Editing a nanobody against a bacterial DUF3368 domain-containing protein

Target sequence: MPNWKSTLPSMDKRIVINTGPLIALMRMKALEIPGKLDLTFITPEEVRRELDDGASVGYPPVRPVWLSYQRLQSPLPTLVTSVLDAGEAAVIQLAIDEGIAQVCIDELKGRRMARAVGLKVTGALGLLGKAKREGIISEVRPYLDRALQTGIRYHPDLVQRFLEALGE

Starting nanobody: QVQLQESGGGLVQPGGSLRLSCAASGFTFGKKIMYWVRQAPEKGLEWVSTIFVAVNKTYYKDSVKGRFTVSRDNAKNTLYLQMNSLKPEDAAQYYCAAYVDIDDEQKLYRGQGTQVTVSS

Co-folded model of the target and the binder:
């Protein structure tokens, strides 16, 4: 049977990731996990700047070795940046510019915009779920517990459905 | 039920043209990312083109740029591949494909394909 996933590069391997999921993964102590997935993670320079701005308060920069940075081909329209923050807008634009079908965005406005243009949308929890399904981690609950301890709040219904889908 | 059906293949001389069609049903066509892929004998699958149907943005493998054009007709739920200046290396079984979300699981669907033959 032909390997359709390896033939569809804009869908199977490349994914554009936003600031929110990167920060969430760092706080869960899960920042190494996306590098073990069979995915190529790309992010625009706008996200790099947002991450660097966060690091100015004395923490190490979020610069995992598996993350590639890329510049947009065109500046973002001013109207778009008035609705979405620069990182979210740049993630969606980079995905469209490069023909990358999947994005990783946690904030609702960005997720809705990405879906409206036909992108497949996942988030930080979705990446952990994928890692469990691929046997990279055995359970996701310890990472969720870490998220709560660091002040990340997820809607209880989301957490419950996520854990039930994974058998936890 | 998701279905994709390709048509329009045939025999053509080098330099000729063909227009392939892909009729889609069972999903919301107007918001999908659709693909054309091809497979020649004794070769693996090869990506040809991608279209983000919602925004009509298209992408092509370098070897077909300028010769192949993807388009769609949302009223007919149909994807097209116009192939011009055909070469012997374009001969293959051509498939359209899409990922469709079923019960929180993304599943790949494709048609049976349509054969393109380019006489040498």
């Amino acid at each position: 049977m032909p390997n359709w996933k390896s033939t569809l590069p804009s869908m199977d391997k490349r994914i554009v990731i936003n600031t929110g999921p990167l920060i969430a993964l760092m706080r869960m102590k899960a920042l190494e996990i996306p590098g073990k997935l069979d995915l190529t993670f790309i992010t625009p320079e706008e996200v790099r700047r947002e991450l660097d701005d966060g690091a100015s308060v004395g923490y190490p920069p979020v610069r995992p070795v598996w993350l590639s940075y890329q510049r947009l081909q065109s500046p973002l329209p001013t109207l778009v940046t008035s609705v979405l923050d620069a990182g979210e807008a740049a993630v969606i634009q980079l995905a469209i510019d490069e023909g990358i079908a999947q994005v990783c965005i946690d904030e609702l406005k960005g997720r809705r915009m990405a879906r409206a243009v036909g992108l497949k949308v996942t988030g930080a929890l979705g990446l952990l779920g994928k890692a469990k399904r691929e046997g990279i981690i055995s359970e996701v609950r310890p990472y969720l517990d870490r998220a709560l301890q660091t002040g990340i709040r997820y809607h209880p219904d989301l957490v419950q459905r996520f854990l039930e889908a994974l058998g936890e | 039920q998701v279905q994709l059906q390709e048509s329009g293949g045939g025999l053509v001389q080098p330099g000729g043209s063909l227009r392939l069609s892909c009729a889609a049903s069972g999903f919301t066509f107007g918001k999908k990312i659709m693909y054309w892929v091809r497979q020649a004998p004794e070769k693996g699958l090869e990506w040809v083109s991608t279209i983000f149907v919602a925004v009509n943005k298209t992408y092509y493998k370098d070897s077909v740029k300028g010769r192949f054009t993807v388009s769609r007709d949302n009223a007919k739920n149909t994807l097209y591949l116009q192939m011009n200046s055909l070469k012997p290396e374009d001969a293959a079984q051509y498939y359209c494909a899409a990922y469709v979300d079923i019960d929180d699981e993304q599943k790949l669907y494709r048609g049976q394909g349509t054969q393109v033959t380019v006489s040498s």

The site combines a loop near the target's N-terminus, from Trp4 to Met11, with two stretches where helices give way to loops, around Ile96 to Ala101 and Ala116 to Lys120. None of these binders has been made or tested, and both structures and outcomes are computed. All edits are to the binder, and numbering is sequential along each chain, not by an antibody scheme.

The first step combines Y35N, A54L and Y59I. In CDR1, Tyr35 rests on target Leu8 and Met11. In CDR2, Ala54 meets target Val117, while Tyr59 hydrogen-bonds to the target's Ile96 backbone and touches its Gly99. Should we worry about binding? Yes, it is predicted to worsen. No reliable pose emerges, though removing two aromatic contacts is a plausible cause.

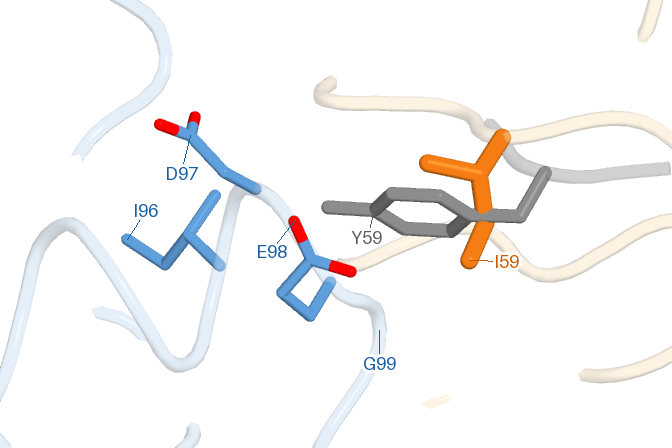
Y59I beside target Ile96 to Gly99, with the old side chain gray, the new one orange and target residues blue. Dashes in these pictures mark polar contacts in a single prediction; the discussion ignores those that don't recur across predictions.

Next come K31N, A54L and Y59H. Lys31 in CDR1 only grazes target Gly118, and Ala54 and Tyr59 sit as before. Does predicted binding rise? Yes, greatly, and this becomes the running best.

Asn31 hydrogen-bonds to the backbone of target Ala116 and, through its own backbone, to target Gly118. Leu54 stays on target Val117. His59 bonds to the target backbone at Ile96 and Gly99 and lies against its Asp97 and Glu98. The pose shifts, shedding some contacts with the target's N-terminal loop. Compact polar groups probably suit the exposed backbone at these helix ends, but no edit can be credited alone.

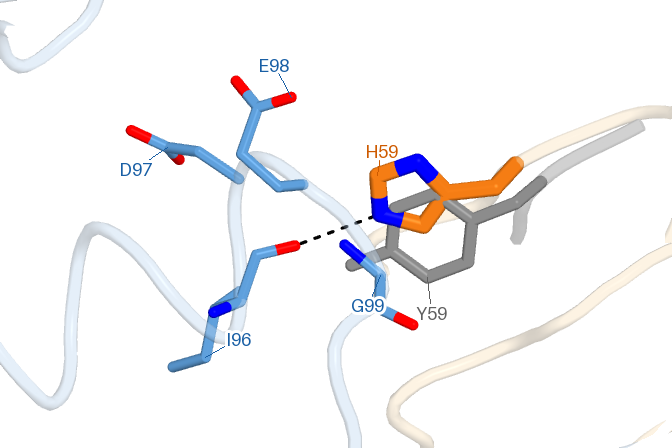
Y59H beside target Ile96, Asp97, Glu98 and Gly99.

Ile33 in CDR1 nestles against target Ala101, Gly118 and Leu119, while Asn56 in CDR2 and Lys107 in CDR3 make no lasting contact. Is the binder improved by I33V, N56D and K107N? It appears not; predicted binding worsens. Asn107 gains a hydrogen bond to target Lys5, but Val33 reaches only target Gly118, suggesting that the shorter side chain leaves a gap.

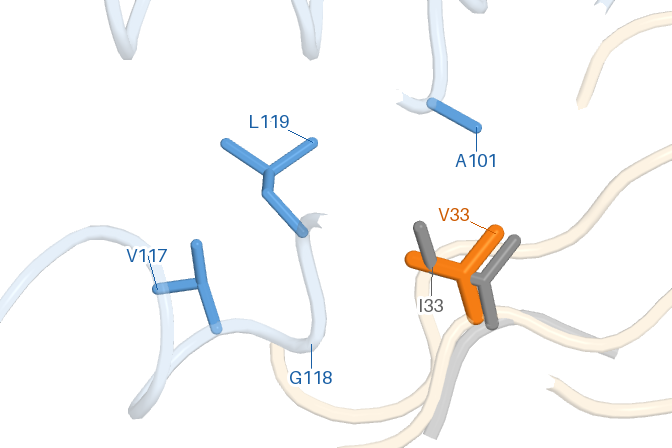
I33V beside target Ala101, Gly118 and Leu119.

G30S and D101E alter CDR1 and CDR3 residues with no steady target partner, and I33V shortens the same isoleucine. True or false: with all three, the binder falls behind the running best? True, it is predicted to bind far less well. The complex is too uncertain to show why.

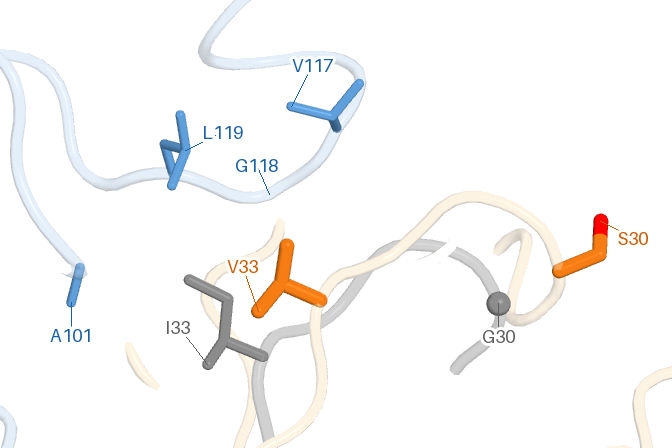
I33V and G30S near target Ala101 and Val117 to Leu119.

G30S and I33V now join D104G, at a CDR3 aspartate that does not engage the target. Might this wreck binding? Yes, a large loss is predicted, with no dependable pose. The repeat casts suspicion on the shared pair.

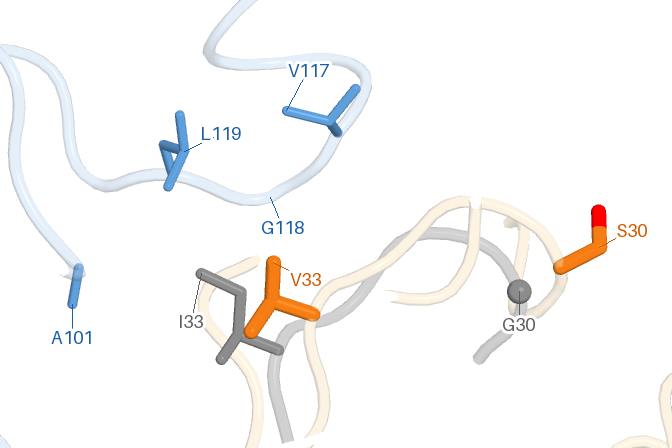
I33V and G30S with target Ala101, Gly118 and Leu119.

Val55 in CDR2 brushes target Ile96, while in CDR3 Tyr99 rests on target Pro9 and Leu108 on target Leu8. Does binding rise after V55Y, Y99R and L108V? No, it is predicted to fall. Tyr55 covers target Ile96 and Val117, and Arg99 meets target Ala101, but Val108 only skims target Trp4. Losing the hydrophobic contact between the two leucines may outweigh the gains.

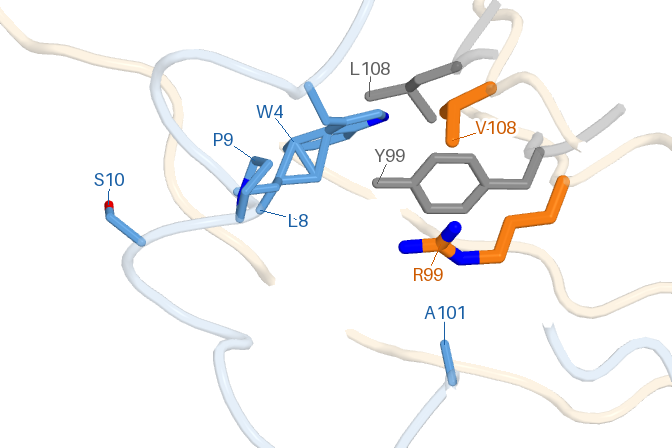
L108V and Y99R near target Trp4, Leu8, Pro9 and Ala101.

The binder's Ile102, in CDR3, has no stable contact. Is the design improved by I102V together with G30S and I33V? It appears not; computed binding is much worse and the pose unresolved. Three different companions now give this pair the same result, so the pair is probably responsible.

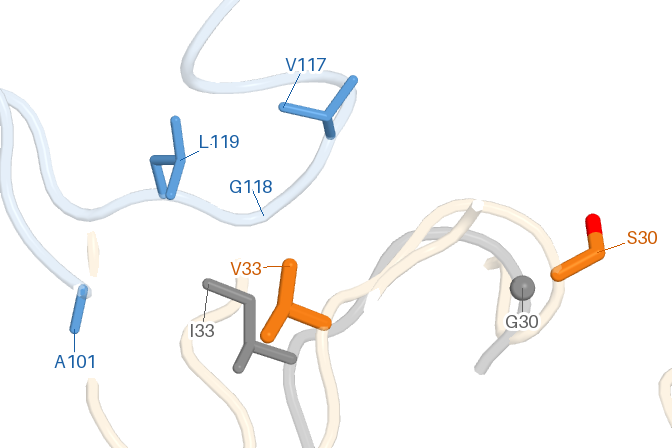
I33V and G30S alongside target Ala101 and Val117 to Leu119.

Tyr35 now lightly touches target Ala101, Lys57 in CDR2 leans on target Ile96, and Ile33 keeps its usual partners. True or false: I33V, Y35W and K57E leave the binder weaker than the running best? True, in the prediction. Trp35 reaches target Leu8 and Ala101, Glu57 stays on target Ile96, and binder Asp101 gains a salt bridge to target Arg115. Yet Val33 again retains only target Gly118, a loss the additions may not repay.

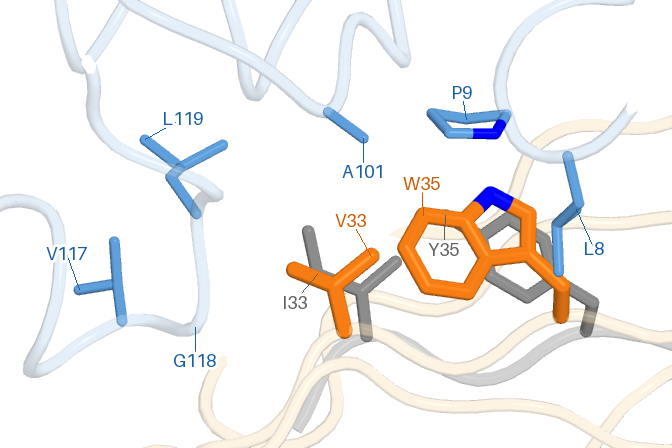
I33V and Y35W near target Leu8, Ala101, Gly118 and Leu119.

I33L, V55A and Y99N reshape the isoleucine, trim the valine beside target Ile96 and remove the ring on target Pro9. Is there cause for concern? Yes, predicted binding drops sharply. Leucine's different branching may fit poorly, but there is no trustworthy pose to check.

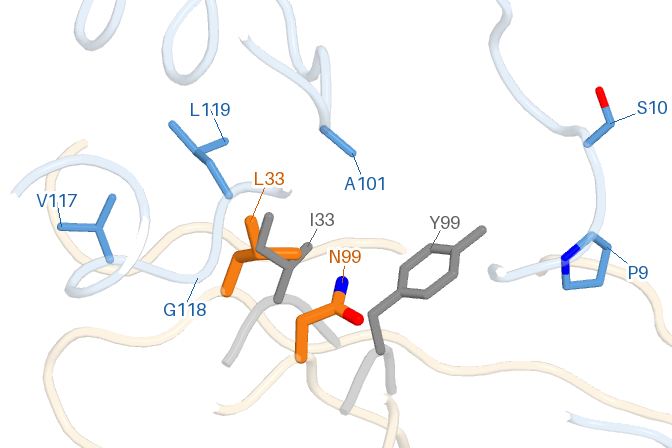
I33L and Y99N near target Pro9, Ala101, Gly118 and Leu119.

Y99A also removes the ring on target Pro9, while N56D and K107N revisit two positions without steady contacts. Does binding rise after these three edits? Yes, it is predicted to, and all three enter the running best. Asp56 and Ala99 hold no target residue, and Asn107 just grazes target Thr7, so contacts do not explain the gain. N56D and K107N earlier lost alongside I33V, which suggests that valine hurts, alanine helps, or both.

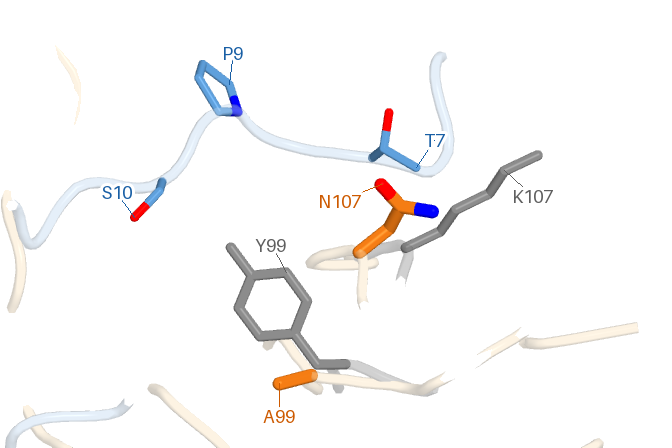
Y99A and K107N near target Thr7, Pro9 and Ser10.

Leu54 touches target Val117, His59 bonds to target Ile96 and Gly99, and binder Asp101 is unengaged. Do L54V, H59Y and D101E improve the binder? It appears not; modelled binding weakens. Val54 keeps its partner, but Tyr59 lacks the bond to target Gly99, and binder Asn31 and Gln106 lose theirs to target Gly118. The larger ring may nudge the binder out of register.

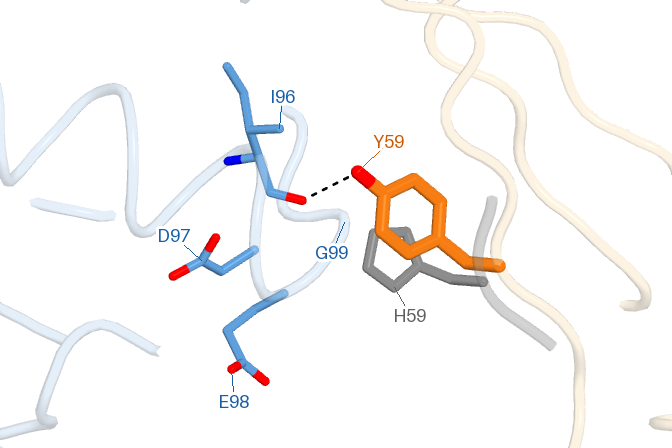
H59Y beside target Ile96 to Gly99.

G30S and I102V change two unengaged residues, while H59Y replaces the same backbone-binding histidine. True or false: this binder no longer matches the running best? True, it is expected to bind far less well. The same bonds to target Gly99 and Gly118 vanish, implicating Tyr59. Ser30 makes no steady contact, yet every step containing it fares very poorly, perhaps because CDR1 needs glycine's backbone freedom.

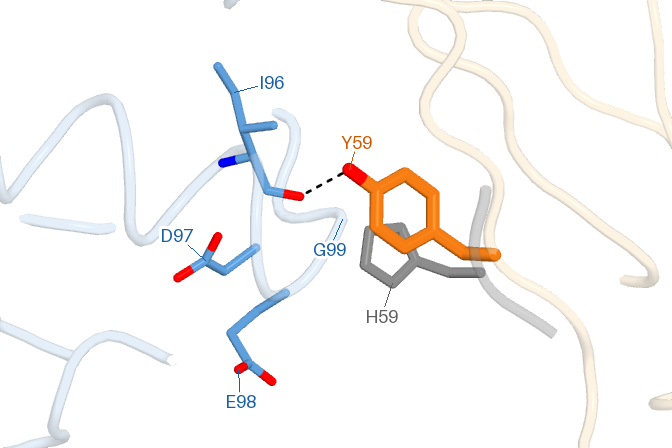
H59Y with target Ile96, Asp97, Glu98 and Gly99.

Leu108 holds target Leu8 through both packing and a backbone hydrogen bond, and Ile33 and Val55 sit as before. Should I33L, V55L and L108R worry us? Yes, binding is predicted to worsen greatly. The pose moves, and although Leu55 gains packing, Leu33 misses target Leu119. Arg108 lies against target Trp4 and Leu8 without the backbone bond. The added contacts seem a poor trade for the original fit.

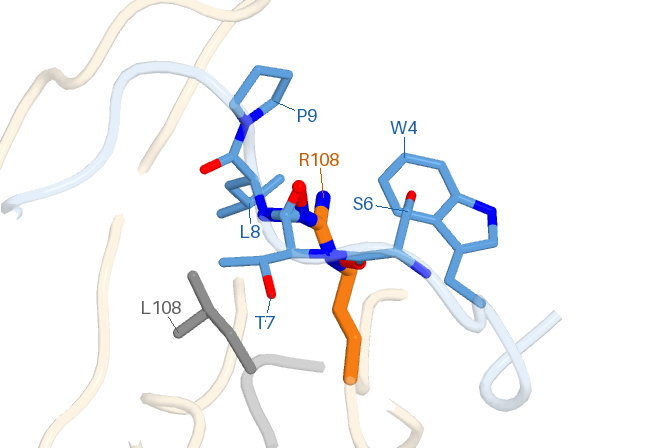
L108R beside target Trp4 and Ser6 to Pro9.

Phe52 in CDR2 spans target Ile96, Gly99 and Leu119, while Leu108 and its CDR3 neighbor Tyr109 hold target Leu8 and Thr7. Does binding rise after F52M, L108I and Y109S? No, the prediction falls steeply. In a shifted pose, Met52 loses target Leu119, Ile108 disengages and Ser109 merely brushes target Trp4. Methionine may not replace a flat ring, and branching near the backbone may hinder position 108, as with valine earlier.

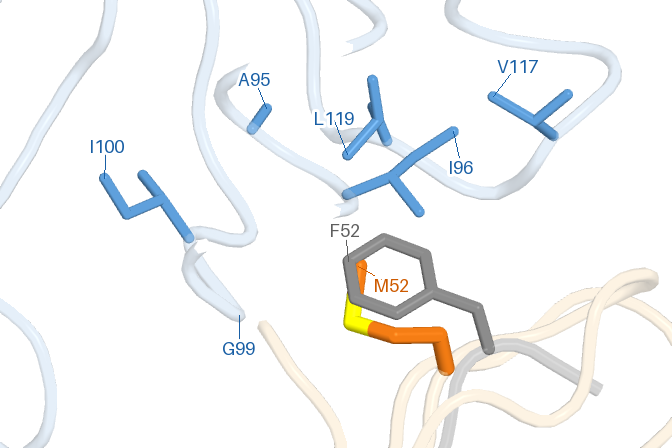
F52M among target Ile96, Gly99, Val117 and Leu119.

I33R, L54F and L108F enlarge the side chains on target Leu119, Val117 and Leu8, respectively. Is the binder improved? It appears not; predicted binding is far worse, with no settled pose. Crowding, or a charge in the nonpolar spot at position 33, could be responsible.

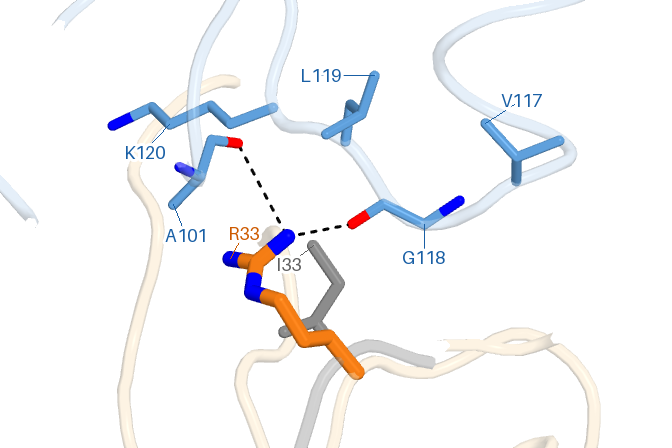
I33R near target Ala101 and Val117 to Lys120.

I33H and F52S replace two residues touching target Leu119, and Y109W enlarges the ring on target Thr7. True or false: the result binds less well than the running best? True, by a large predicted margin. Its placement is uncertain, but polar replacements plausibly undo the hydrophobic center of the interface.

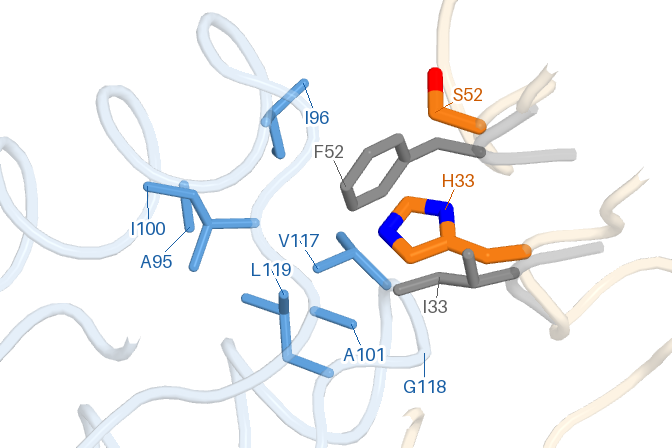
I33H and F52S, laid onto the earlier design's pose, near target Ile96, Ala101 and Leu119.

The best design overall carries K31N, A54L, N56D, Y59H, Y99A and K107N. It is predicted to bind far better than the start, with a confidently modelled interface.

Final nanobody: QVQLQESGGGLVQPGGSLRLSCAASGFTFGNKIMYWVRQAPEKGLEWVSTIFVLVDKTHYKDSVKGRFTVSRDNAKNTLYLQMNSLKPEDAAQYYCAAAVDIDDEQNLYRGQGTQVTVSS

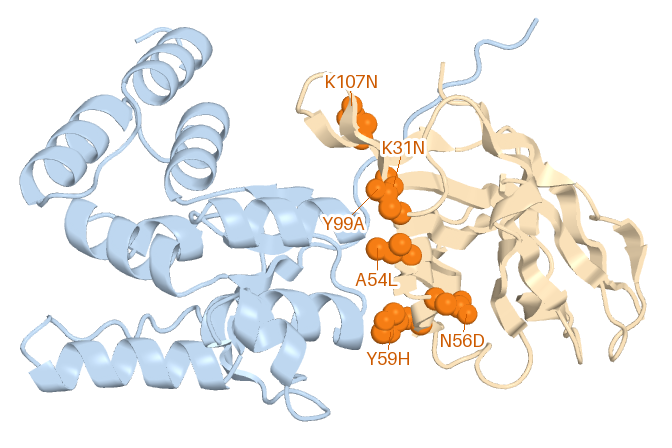
The final complex, with the target pale blue, the binder pale orange and side chains that differ from the start as orange spheres.

The predictions favor a closely fitted hydrophobic center surrounded by hydrogen bonds to the target's backbone. Binder Ile33 and Phe52 cover target Leu119 and its surroundings, with Leu54 on target Val117. Polar side chains suit the rim: histidine at 59 for target Ile96 and Gly99, and asparagine at 31 and glutamine at 106 beside target Gly118. Binder Leu108, Tyr109 and Arg110 hold target Ser6 to Leu8 through packing and backbone pairing, while framework Val37 and Leu45 offer a nonpolar surface to target Met11.

Because edits come in groups, single-position preferences remain inferences. Still, the predictions favor keeping the binder's Gly30, Ile33, Phe52 and Leu108, and disfavor returning to tyrosine at 59, making even conservative swaps at 33 or 108, or gaining packing at the cost of backbone hydrogen bonds.